# A nanobody on the helical face of a Frankia DNA-binding protein

The surface this nanobody covers is mostly helical. It runs from an arginine-rich stretch, across a greasy patch of phenylalanines and leucines, to a polar loop. The target is a DNA-binding protein from Frankia, possibly just one domain of it.

Target sequence: MRGVDTSVLGSGRRRAQFLTDFGRGLAQSRGKDKQALAVLREAERLAPELVRTHPLVRETVAVMLQRARANVGGRDLRGLAYRMGIA

Starting nanobody: QVQLAESGGGLVQAGGSLRLSCAASGRLSSLYIVGWFRQAPGKERDFVAGILIREGEIYYADSVKGRFTITRDNYKNTLYLQMDSLKPEDTAVYYCKGLRRRLTPDPDGVVWGQGTLVTVSS

Predicted complex (target, then binder):
């Protein structure tokens, strides 16, 4: 069985890939972490495993966590980091 | 369903300028986001710049901020990427990619073209 269940989970995969690329780009811009987080959470909803295990997204979220000690993105950012296994 | 086509790539000397076009086959308003991405040989695809079509908010990667500018022409349903002060490290194939606002029947809703090559010589 070649992952019949994963074909359903694959729906929206290219959209999630676009959103991760866009969200990572936003996170490279000063003052855009709130927007970056919103975009990355949207990607996570579409393709949870793709986003949560993505090395570059994990790196991006780790950098955002470092910046966010002063409450930017607060609970939502920490929740995403937890689901990715980095917080 | 809308399609996107890039054009305007070419060879330019460092310090020069190019303007890339991203022409939509339908209305730009059918798109939620359009982003410019680039990929140099042997490297991963990088985000360059993007726009939320309805909101008009524009974002740039730090590496291009101040040098690249997105503009739009709603009459032509075309986005432009003005690239000034070009550097050899800007050499890449450039893609415009978009997300459609409607996801029926295609839940991905991603549109993109074949890319346009930009070569910046020293």
């Amino acid at each position: 069985m070649r992952g019949v269940d994963t074909s359903v989970l694959g729906s929206g995969r290219r959209r999630a890939q676009f959103l991760t690329d866009f969200g990572r780009g936003l996170a490279q811009s000063r003052g855009k972490d709130k927007q970056a987080l919103a975009v990355l959470r949207e990607a996570e909803r579409l393709a949870p495993e793709l986003v949560r295990t993505h090395p570059l997204v994990r790196e991006t979220v780790a950098v955002m966590l470092q910046r966010a000690r002063a409450n930017v993105g607060g609970r939502d950012l920490r929740g995403l980091a937890y689901r990715m296994g980095i917080a | 369903q809308v399609q996107l086509a890039e054009s305007g790539g070419g060879l330019v000397q460092a310090g020069g300028s190019l303007r890339l076009s991203c022409a939509a086959s339908g209305r730009l308003s059918s798109l939620y986001i359009v982003g410019w991405f680039r990929q140099a040989p042997g490297k991963e695809r990088d985000f360059v710049a993007g726009i939320l079509i309805r909101e008009g908010e524009i974002y740039y990667a730090d590496s291009v901020k101040g040098r690249f500018t997105i503009t739009r022409d709603n009459y032509k349903n075309t986005l432009y990427l003005q690239m000034d002060s070009l550097k050899p490290e800007d050499t890449a194939v450039y893609y415009c990619k978009g997300l459609r606002r409607r996801l029926t029947p295609d839940p991905d809703g991603v549109v993109w073209g074949q890319g346009t090559l930009v070569t910046v010589s020293s």

Residues are numbered sequentially along each chain, without an antibody numbering scheme. All structures and outcomes here come from computed models, and none is measured. Each step changes the nanobody and compares it with the parent, the best design so far.

## CDR3 and the arginine-rich stretch

We begin with lysine 97 to proline and leucine 103 to isoleucine. Lys97 rests on target Phe18, and Leu103 on target Arg15. The modeled pair appears to impair binding. No reliable pose emerges, though proline may strain the base of CDR3.

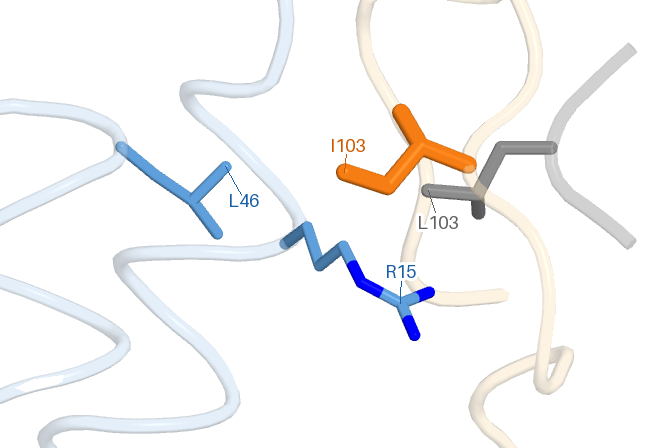
Leucine 103 to isoleucine near target Arg15 and Leu46, with the old side chain gray, the new one orange and target residues blue. Here and below, any dashes link polar atoms that lie close in one sampled model; the description keeps to bonds found in a majority of the models.

Next come isoleucine 33 to phenylalanine and valine 110 to tryptophan. Ile33 touches target Phe18 and Phe22, while Val110 meets target Arg14 and Arg15. This variant is predicted to bind far less tightly than the parent. Its placement is uncertain, and either large ring could crowd the helix.

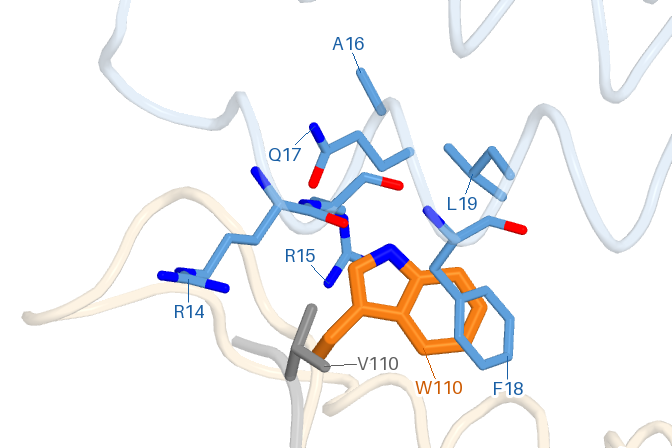
Valine 110 to tryptophan beside target Arg14, Arg15 and Phe18.

The following step combines glycine 50 to tyrosine with aspartate 108 to tyrosine. Gly50 grazes target Phe22, and Asp108 hydrogen-bonds to the target backbone from Gly12 to Arg15. Predicted binding is much lower, with no dependable pose. A carboxylate suits the exposed backbone NH groups at a helix's start, and tyrosine probably cannot substitute.

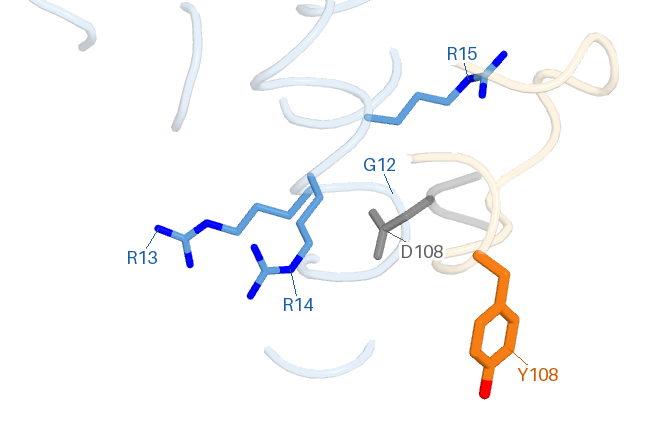
Aspartate 108 to tyrosine beside target Gly12 through Arg15.

Now take leucine 99 to phenylalanine and aspartate 108 to lysine. Leu99 lies against target Arg15, Phe18 and Leu19, with Asp108 at the helix's start. The prediction is that these probably leave the nanobody binding less tightly. The pose is unresolved, but a positive charge beside the target's arginines is a plausible liability.

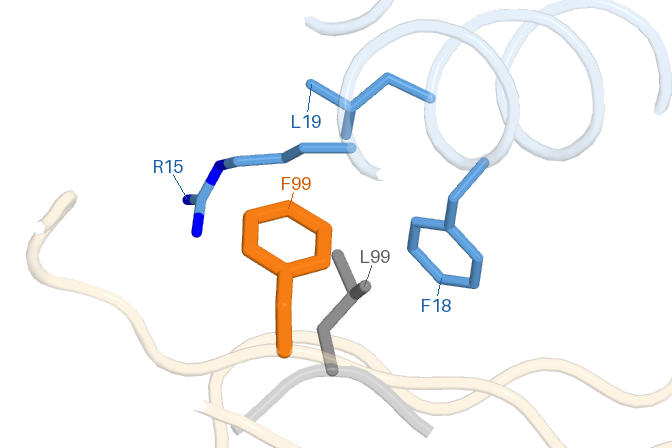
Leucine 99 to phenylalanine among target Arg15, Phe18 and Leu19.

Glycine 98 to leucine comes with aspartate 108 to asparagine. Gly98 only brushes target Phe18, while Asp108 holds the target backbone. In the model, they likely make a looser binder, whose position is unclear. Asparagine keeps the shape without the charge, which may matter, although the leucine's bulk could also be responsible.

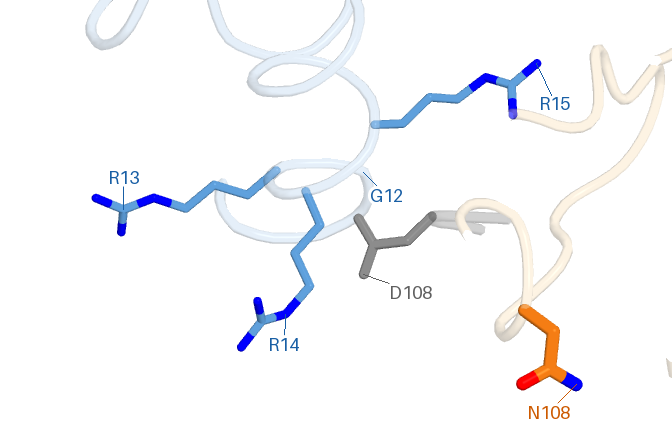
Aspartate 108 to asparagine beside target Gly12 through Arg15.

Glycine 35 to methionine and leucine 103 to glutamine alter a faint contact with target Phe18 and a firmer one with target Arg15. Given both, the nanobody is expected to bind worse. No trustworthy pose results. Methionine may lack room, or polar glutamine may pack poorly.

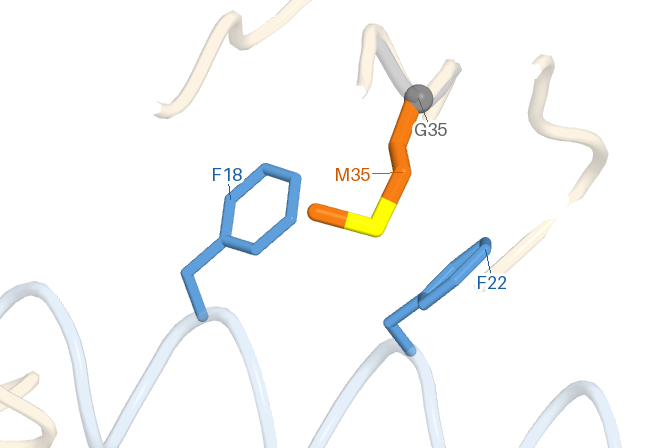
Glycine 35 to methionine near target Phe18 and Phe22.

## The phenylalanine patch and its neighbors

Here the changes are leucine 52 to phenylalanine and aspartate 108 to glutamate. Leu52 sits on target Phe22, and Asp108 caps the helix. The modeled pair appears to enhance binding, and it becomes the parent.

Phe52 keeps the Phe22 contact, but Glu108 finds no steady partner. The nanobody shifts: its Phe47 reaches target Leu26, its Asp62 reaches target Ser29, and its Val110 leaves target Arg15. Its Lys65 also nears the like-charged target Lys32. Aromatic packing may help, but neither change is tested alone.

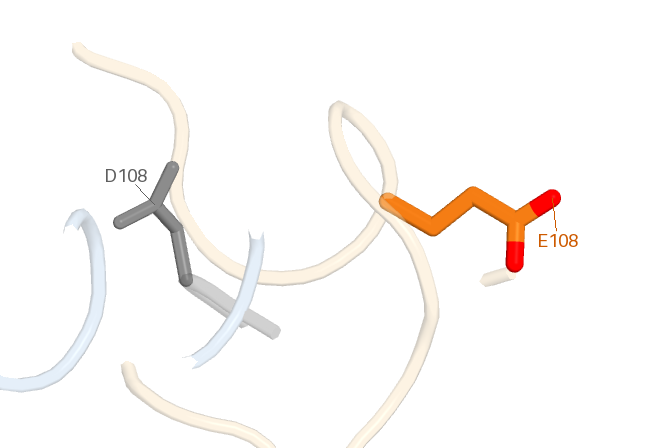
Aspartate 108 to glutamate, with no target residue close enough to be drawn.

Tyrosine 32 to phenylalanine is paired with isoleucine 33 to alanine. Tyr32 hydrogen-bonds to target Glu42, and Ile33 lies on target Phe18 and Phe22. The variant is predicted to bind far less tightly than the parent. It has no reliable pose, perhaps reflecting the missing hydroxyl or a poorer fit at 33.

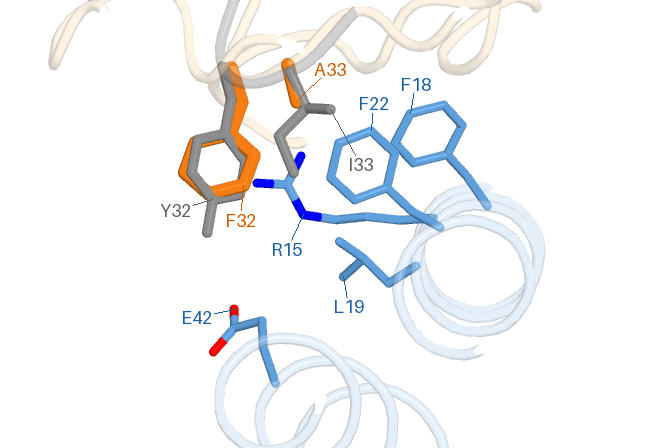
Tyrosine 32 to phenylalanine and isoleucine 33 to alanine near target Phe18, Phe22 and Glu42.

Then come phenylalanine 52 to proline and threonine 104 to serine. Phe52 contacts target Phe22, and Thr104 makes a backbone hydrogen bond with target Ser11. For this pair, computed binding is lower.

Neither new residue holds a steady contact. The pose moves, and new interactions, including a salt bridge from nanobody Glu57 to target Lys32, apparently fail to compensate. Proline may both remove packing and distort CDR2.

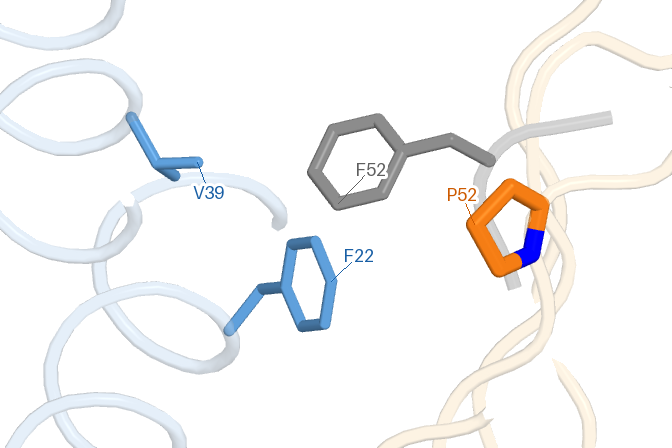
Phenylalanine 52 to proline near target Phe22 and Val39.

Isoleucine 33 to valine and glycine 98 to isoleucine both adjoin target Phe18, which Ile33 presses against and Gly98 skims. They probably leave the nanobody binding much less tightly, by prediction. The arrangement is uncertain. Valine may leave a gap, or position 98 may have no room for a side chain.

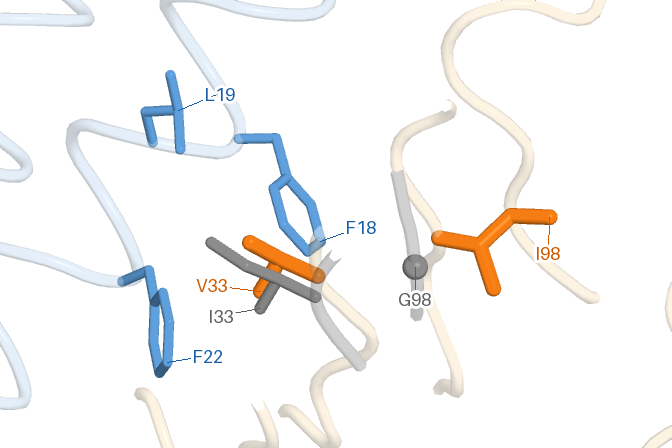
Isoleucine 33 to valine and glycine 98 to isoleucine beside target Phe18, Leu19 and Phe22.

Another step brings tyrosine 32 to asparagine and glycine 109 to asparagine. Tyr32 bonds to target Glu42, while Gly109 hardly meets target Ser11. The likely result is a far looser binder in the model, with no settled pose. Asparagine may fall short of Glu42, or CDR3 may need glycine's flexibility.

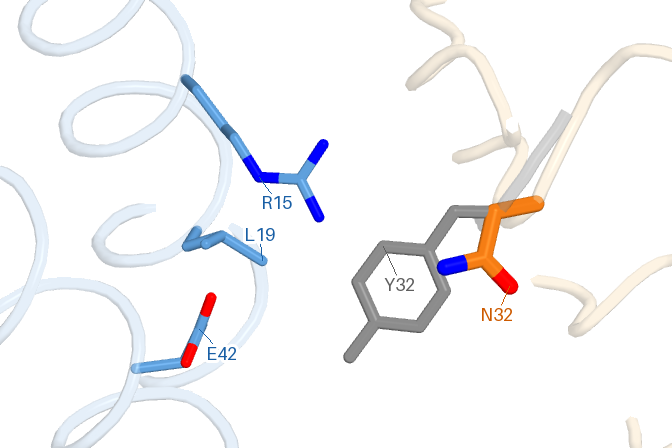
Tyrosine 32 to asparagine near target Arg15, Leu19 and Glu42.

## Along the helix, between CDR3 and CDR2

Consider leucine 99 to isoleucine with aspartate 106 to threonine. Leu99 nestles among target Arg15, Phe18 and Leu19, and Asp106 lightly touches target Ser11 and Arg14. With these, the nanobody is expected to bind better, and both carry forward. Ile99 keeps the same partners and Thr106 just grazes Ser11, so the contacts do not explain the gain.

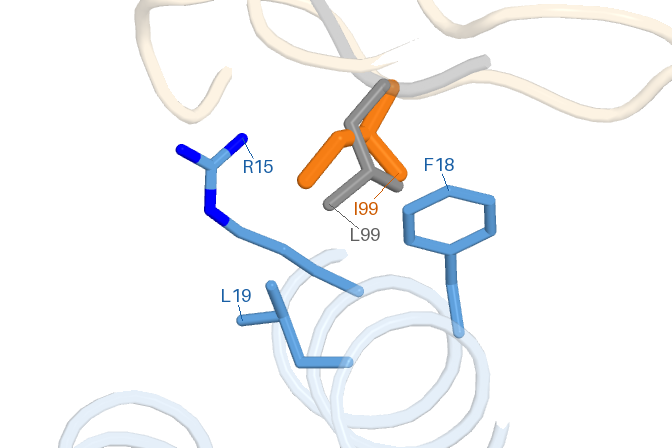
Leucine 99 to isoleucine among target Arg15, Phe18 and Leu19.

Isoleucine 33 to phenylalanine returns, now with threonine 106 to lysine. Ile33 contacts target Phe18 and Phe22, and Thr106 brushes target Ser11. As modeled, the pair appears to impair binding severely. The pose is unreliable. Phe33 has now fared badly with different companions, suggesting a poor fit, though lysine could also repel the target's arginines.

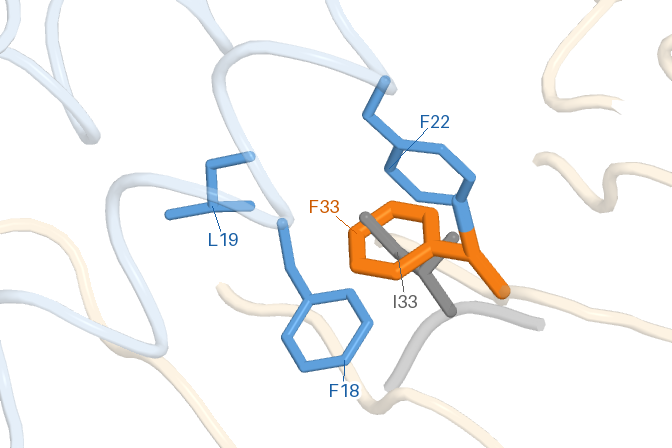
Isoleucine 33 to phenylalanine beside target Phe18, Leu19 and Phe22.

Phenylalanine 52 to leucine accompanies arginine 102 to glutamate. Phe52 leans on target Phe22, and Arg102 is at the fringe of target Arg15. This variant is predicted to bind far less tightly than the parent. Leu52 scarcely reaches Phe22, and Glu102 has no stable contact. That fits a preference for a ring at 52, but the charge reversal may contribute.

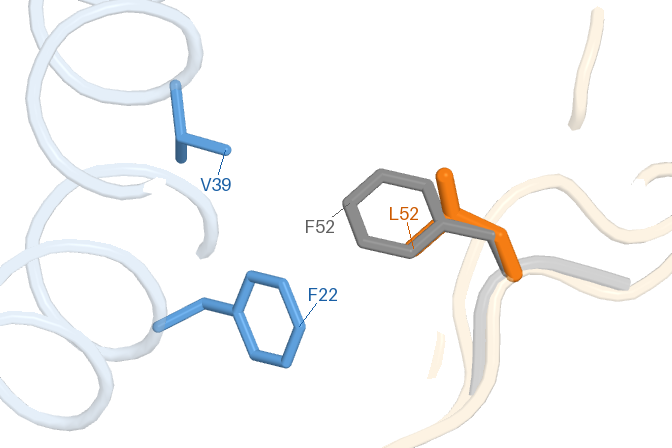
Phenylalanine 52 to leucine near target Phe22 and Val39.

Next are tyrosine 59 to phenylalanine and arginine 100 to leucine. Tyr59 touches target Leu26, Lys32 and Gln35, while Arg100 forms a backbone hydrogen bond with target Arg15. Predicted binding is higher, making this the new parent.

Phe59 now lies on target Phe22, Gly25 and Leu26, and Leu100 keeps the backbone bond. As the pose shifts, nanobody Phe52 gains target Leu26, Gln35 and Val39. Meanwhile nanobody Tyr32 loses its bond to target Glu42, and nanobody Ile33 and Phe37 leave target Phe18. Dropping the hydroxyl may suit the greasy patch, and dropping a positive charge may ease repulsion.

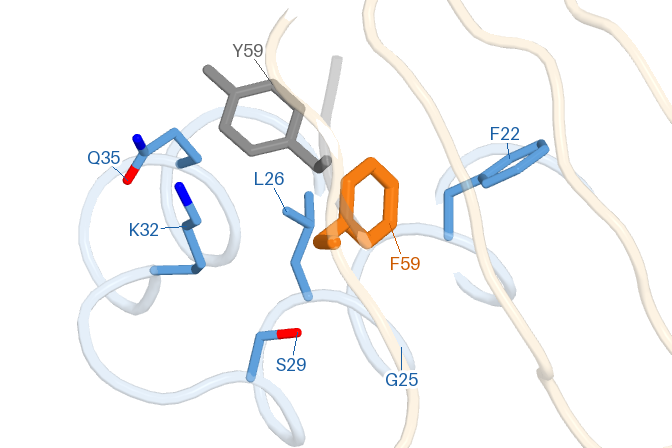
Tyrosine 59 to phenylalanine near target Phe22, Gly25, Leu26, Lys32 and Gln35.

Lysine 97 to tryptophan is tried with glutamate 108 to tyrosine. Lys97 rests on target Phe18, and in this parent Glu108 hydrogen-bonds to the target backbone from Arg13 to Arg15. The computed outcome is that they probably leave the nanobody binding much less tightly. No convincing pose forms. Losing the acidic cap is one possible cause, and tryptophan's bulk is another.

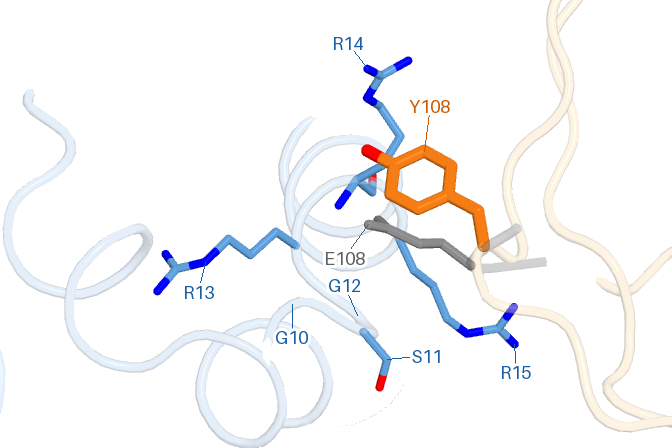
Glutamate 108 to tyrosine beside target Gly10 through Arg15.

## What this surface wants

The best design carries Phe52, Phe59, Ile99, Leu100, Thr106 and Glu108. It is predicted to bind far better than the starting nanobody, with moderate confidence in its modeled interface.

Best design: QVQLAESGGGLVQAGGSLRLSCAASGRLSSLYIVGWFRQAPGKERDFVAGIFIREGEIFYADSVKGRFTITRDNYKNTLYLQMDSLKPEDTAVYYCKGILRRLTPTPEGVVWGQGTLVTVSS

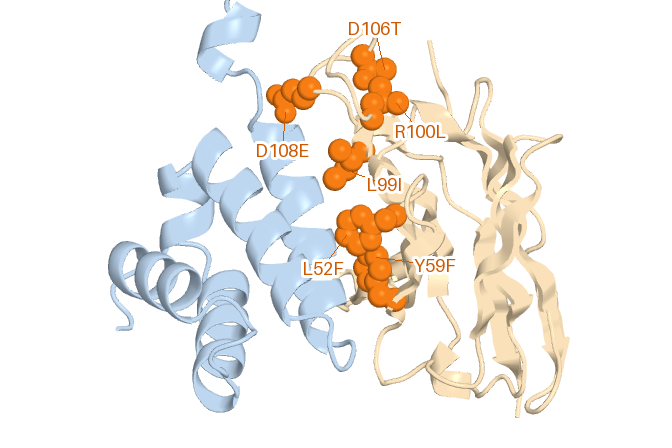
The whole complex, with the target pale blue, the nanobody pale orange and the changed side chains as orange spheres.

The predictions favor a hydrophobic core. Nanobody Phe52 and Phe59, alongside Ile33, Phe37 and Phe47, cover the patch around target Phe22 and Leu26. Aliphatic Ile99 and Val110 meet target Arg15 and Phe18. At the edges, they favor an acid at nanobody position 108 to cap the helix, with salt bridges from nanobody Arg45 to target Asp21 and nanobody Glu57 to target Lys32.

Every change came in a pair, so the cautions are inferences. The models argue against replacing the nanobody's Ile33, enlarging its glycines at 35, 50, 98 and 109, putting proline at 52 or 97, or adding tryptophan at 97 or 110. They also disfavor giving up the acid at 108 or placing lysine near the target's arginines.